Side-chain swaps in an antibody Fv designed against a Kibdelosporangium DUF4177 domain-containing protein

The starting design is an antibody Fv that sits across several strands and a neighboring helix of its target, a DUF4177 domain-containing protein from Kibdelosporangium. All structures and binding effects here are computed from modelled interfaces, not measured.

Target: MTGYEFGMVTWSISRDKGTVNLAGTAERLCRGGVSDIVEVLTGLGHEGWDVAACTTGRDYLIWTMRRQL

Starting design: VH: EVQLQQPGPVLVKPGASVRMSCKASGYTYTKYLMNWVKQSHGKSLEWIGIIRFRNGKTKYNQKFKGKATLTVDTSSSTAYMELNSLTSEDSAVYYCTRWAAMYILGEEETYWGQGTSVTVSS VL: DVVLTQTPLSLPVNIGDQASISCKSTKSLSYLGTSNDLDWYLQKPGQSPQLLIYLASNRASGVPDRFSGSGSGTDFTLKISRVEAEDLGVYYCFQDETPYTFGSGTKLEIK

Numbering is sequential along each chain. Binder residues are marked HC (heavy chain) or LC (light chain), and unmarked residues are the target's. CDR-H3 pairs its backbone with strand residues L29 and R31, while HC R52 and HC R54 meet the helix's acidic patch, D36 and E39. LC D37 and LC D96 form salt bridges with K17. This design is the first baseline.

Trial 1 combines HC R52L, HC A100S, HC Y103E and LC D37Y, and ranks far worse. No reliable pose emerges, so the cause is uncertain, but the swaps remove charged partners of D36 and K17 and a ring that lay against L29 and R31.

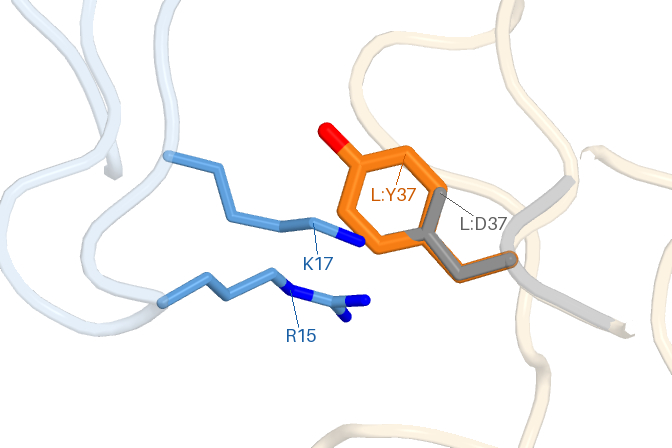
LC D37Y is laid onto the earlier pose near R15 and K17, with the old side chain gray, the new one orange and target residues blue. These views use one predicted model apiece and draw its polar contacts as dashes; only those that persist from model to model count as bonds in the text.

Trial 2, LC Y31F with LC E97F, is predicted to strengthen binding and becomes the baseline. LC F31 gives up a hydrogen bond to the K17 backbone but rests against R15 and K17 as well as S12. LC F97 covers R15, which the glutamate only grazed. The long hydrocarbon stems of these basic residues may suit aromatic partners.

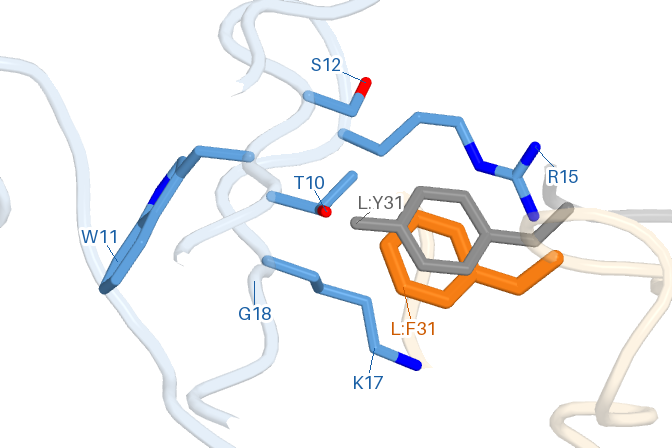
LC Y31F is shown with S12, R15 and K17.

Trial 3 makes HC L33F, HC W99V, HC A100P and HC A101F, giving a better predicted binder, and all four carry forward. HC F33 and HC V99 lie against R31, and the HC P100 backbone hydrogen-bonds to it. HC F101 keeps the strand pairing and reaches D36, E39 and V40, plausibly filling space that alanine left open.

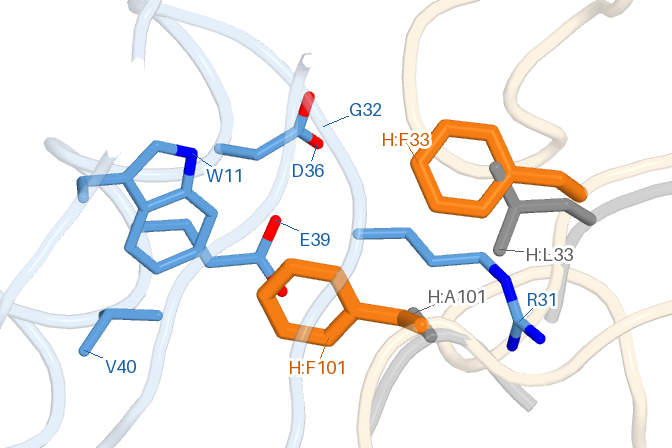
HC A101F and HC L33F appear with R31, D36, E39 and V40.

With HC F33Q, HC F101N, HC M102R and LC S28Y, trial 4 is far less likely to bind, by the model. The variant cannot be placed with confidence. Three nonpolar contact residues turn polar, and HC R102 might repel R28, which the methionine touched.

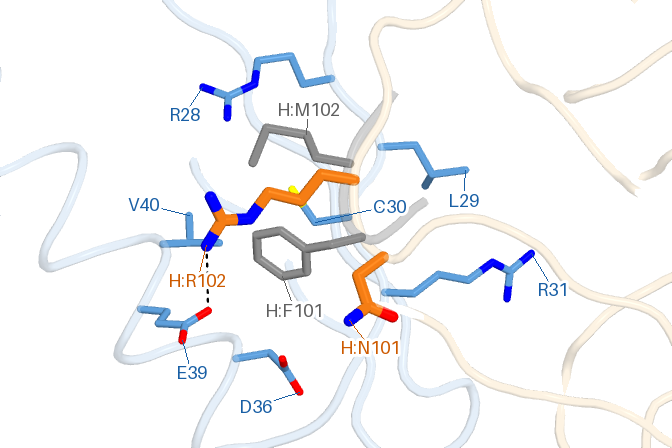
HC F101N and HC M102R are shown with R28, C30, R31 and D36.

Trial 5 introduces HC F33Y, LC S30D, LC D96F and LC F97R, and is expected to be a much weaker binder. HC Y33 adds a hydrogen bond to D36, but LC F96 forfeits a K17 salt bridge and LC R97 puts positive charge beside R15. The charge changes probably outweigh the gain.

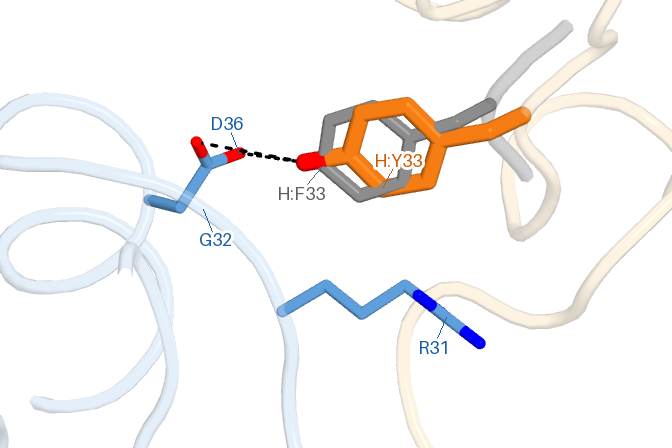
HC F33Y is drawn with R31, G32 and D36.

LC D96Y and LC F97E, in trial 6, rank worse. LC E97 and LC D37 both gain salt bridges to R15, apparently too little to replace the aromatic cover on R15 and the bridge from LC D96 to K17.

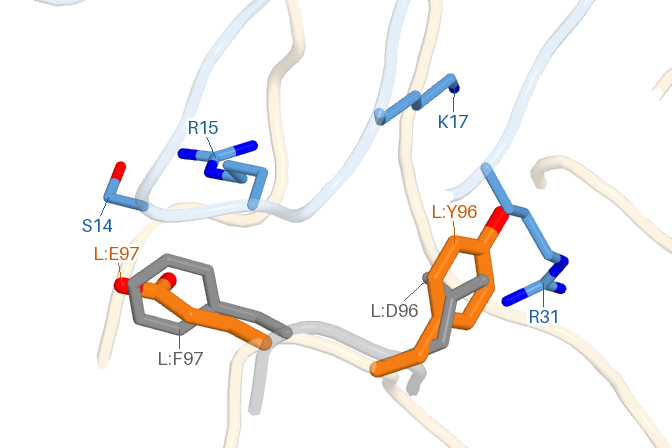
LC F97E and LC D96Y appear with S14, R15, K17 and R31.

Trial 7 carries HC R52N, HC R54D, HC P100Q and HC F101E, and is a poorer predicted binder. Both arginines' salt bridges to the helix vanish. HC E101 retains the backbone pairing but brings a carboxylate close to D36 and E39, where repulsion is likely.

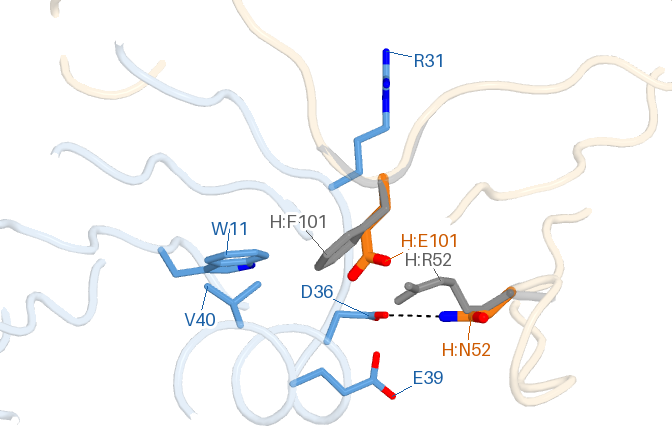
HC F101E and HC R52N are shown with R31, D36, E39 and V40.

Trial 8 pairs HC R52N with HC P100K and ranks about level, so the baseline stands. HC N52 trades salt bridges with D36 and E39 for a hydrogen bond to D36, and HC K100 keeps the backbone bond to R31. This suggests that the loss in trial 7 comes mainly from swaps other than HC R52N.

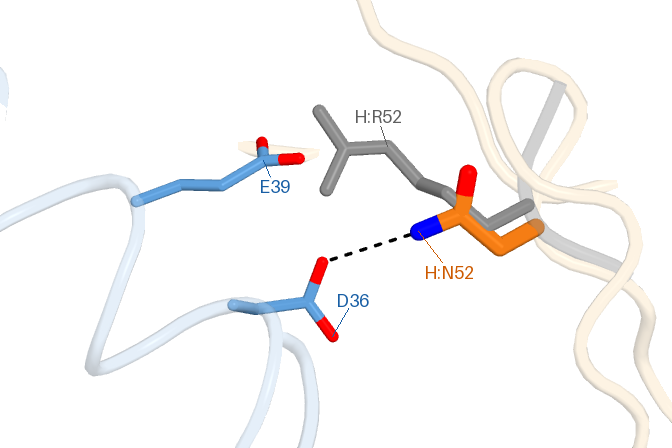
HC R52N is drawn with D36 and E39.

In trial 9, HC V99I, HC F101M, HC L105F and LC S30R are predicted to weaken binding. HC I99 and LC R30 preserve their positions' contacts, and HC F105 only brushes E27. HC M101 touches D36 but no longer rests on E39 or V40, so a broad ring may fit the helix better than a flexible chain.

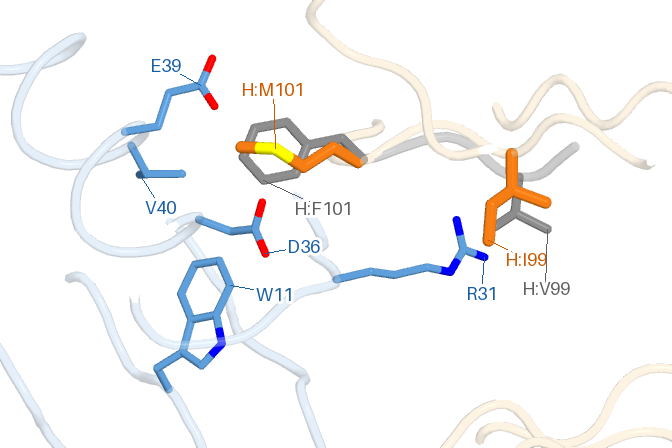
HC F101M and HC V99I appear with R31, D36, E39 and V40.

Trial 10 makes HC M34I, HC R54K, HC M102I and LC T98P, ranks better and becomes the baseline. LC P98 settles against D16, while nearby LC D96 gains a backbone hydrogen bond to K17, perhaps because proline steadies the loop. LC D37 adds a salt bridge to R15. HC K54 still pairs with E39, HC I102 still lies on R28 and C30, and HC I34 makes no lasting target contact.

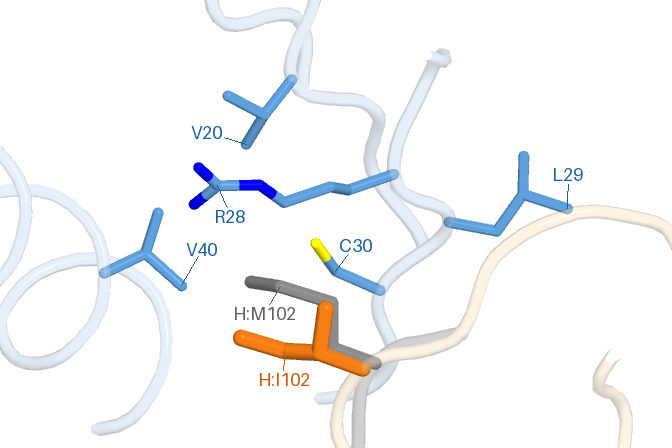
HC M102I is shown with R28, L29 and C30.

Trial 11, with HC F101Y, LC S28F, LC L32V and LC D96Q, is a much poorer predicted binder. LC Q96 offers neutral hydrogen bonds where aspartate bridged both K17 and R31, a likely cost. LC F28 and LC V32 lose backbone bonds to R15 and Y60, respectively. HC Y101 hydrogen-bonds to E39 but lifts off D36 and V40.

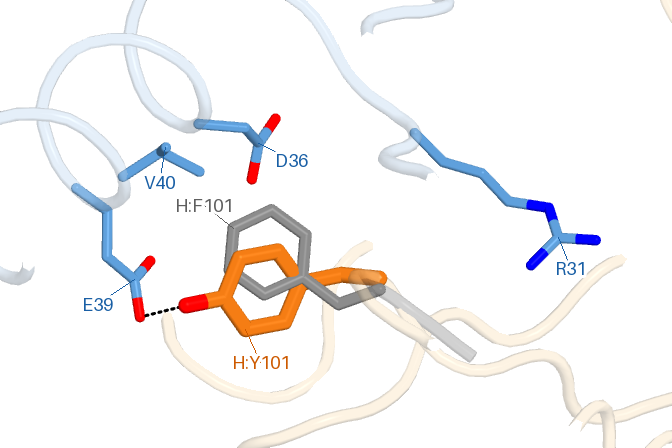
HC F101Y is drawn with R31, D36, E39 and V40.

HC R52G, HC K54S, LC L55G and LC P98I make trial 12 less likely to bind, by the model. LC I98 still meets D16, but the shortened CDR-H2 side chains let go of the acidic patch. HC K31 picks up salt bridges there, seemingly without making up for that loss and three lost CDR-L1 backbone bonds.

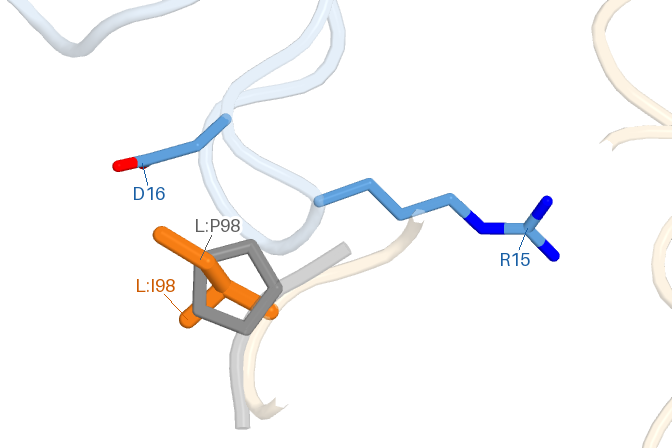
LC P98I appears with R15 and D16.

Trial 13 combines HC R52Y, HC Y103I, HC I104V and LC L32Q, and ranks far worse. HC Y52 cannot form the helix salt bridges, HC V104 only skims A26 and R28, and HC P100 loses its bond to R31. HC I103 and LC Q32 retain their positions' contacts, so the size of the drop is only partly explained.

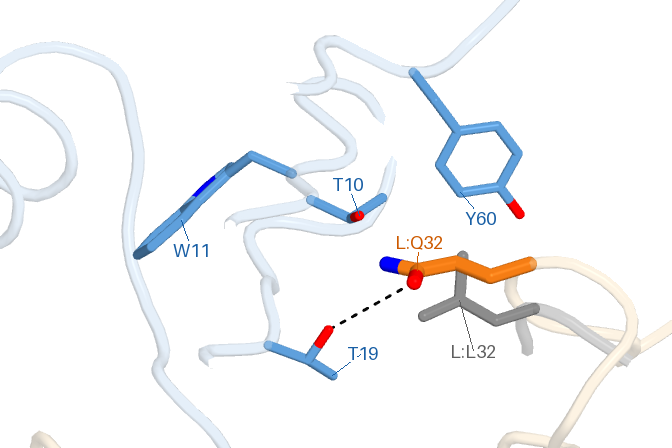
LC L32Q is shown with T10, T19 and Y60.

Trial 14, HC R52K with LC S30P, leaves predicted binding about unchanged and is not kept. Lysine bridges D36 and E39 as arginine did. LC P30 retains the bond to R15, which runs through the backbone and may depend little on the side chain.

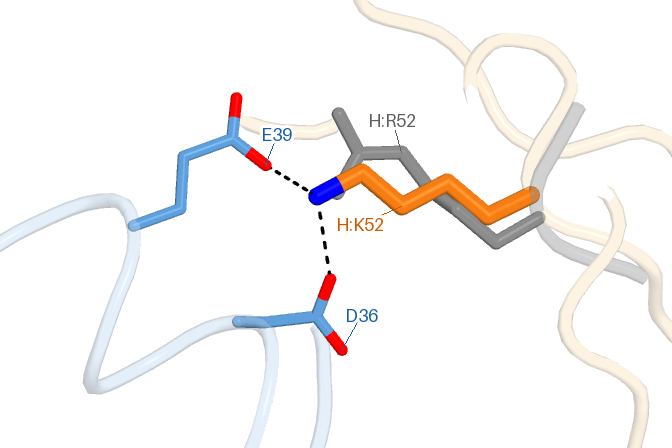
HC R52K is drawn with D36 and E39.

Trial 15 introduces HC V99Q and HC Y103V and is expected to be a weaker binder. HC Q99 still touches R31. HC V103 keeps the strand pairing but no longer covers L29, and HC I104 leaves A26, suggesting that valine is too small here.

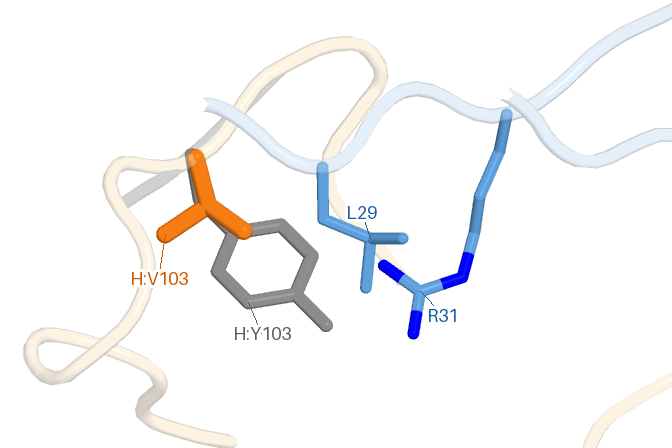
HC Y103V appears with L29 and R31.

In trial 16, HC F33I and LC L32R are predicted to weaken binding sharply. HC I33 still meets R31, though without a flat ring to offer its charged group. LC R32 gains a hydrogen bond to T19 and a salt bridge to E27, but loses the T10 contact and the backbone bond to Y60. The new polar contacts appear not to compensate.

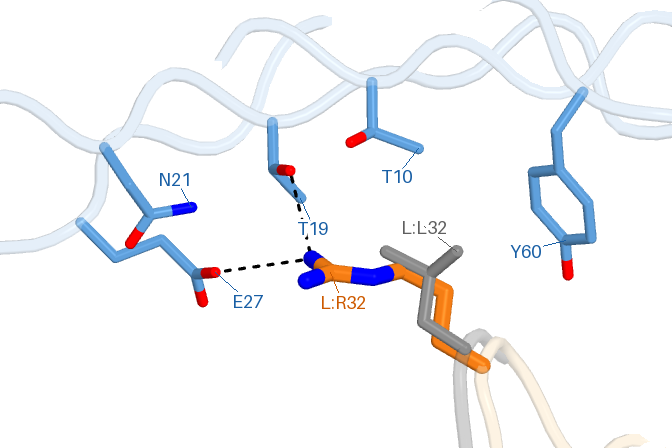
LC L32R is shown with T10, T19, E27 and Y60.

The best design is that of trial 10, which also carries the swaps of trials 2 and 3. It ranks far better than the start, and its interface is predicted with confidence.

Final design: VH: EVQLQQPGPVLVKPGASVRMSCKASGYTYTKYFINWVKQSHGKSLEWIGIIRFKNGKTKYNQKFKGKATLTVDTSSSTAYMELNSLTSEDSAVYYCTRVPFIYILGEEETYWGQGTSVTVSS VL: DVVLTQTPLSLPVNIGDQASISCKSTKSLSFLGTSNDLDWYLQKPGQSPQLLIYLASNRASGVPDRFSGSGSGTDFTLKISRVEAEDLGVYYCFQDFPPYTFGSGTKLEIK

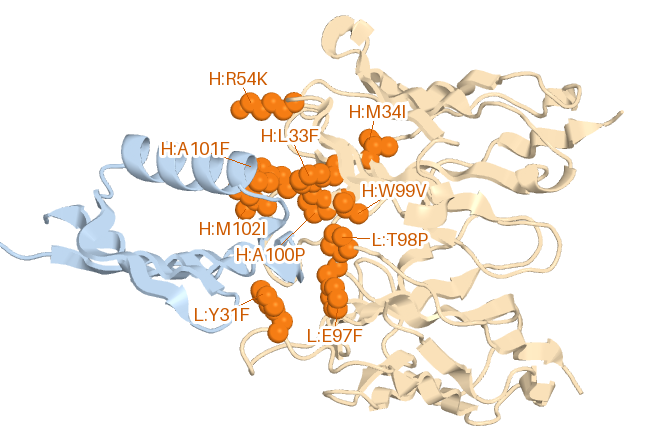
The final complex shows the target in pale blue, the binder in pale orange and side chains changed from the start as orange spheres.

Because every trial changes several residues, preferences at single positions are inferences. The predictions favor CDR-H3 backbone pairing with L29 and R31, supported by substantial side chains: phenylalanine at HC 101 against the helix, a nonpolar residue at HC 102, tyrosine at HC 103 over L29, and phenylalanine at HC 33 beside R31. They favor positive charge facing D36 and E39, with lysine or arginine at HC 52 and HC 54, although HC 52 appears to tolerate asparagine.

In the light chain, they favor aspartates at LC 37 and LC 96 for K17, phenylalanines at LC 31 and LC 97 around R15, leucine at LC 32 against T10 and Y60, and proline at LC 98 beside D16. They argue against acids facing the acidic patch, a positive charge at LC 97, a neutral residue at LC 96, and trading established nonpolar packing for an extra hydrogen bond or salt bridge.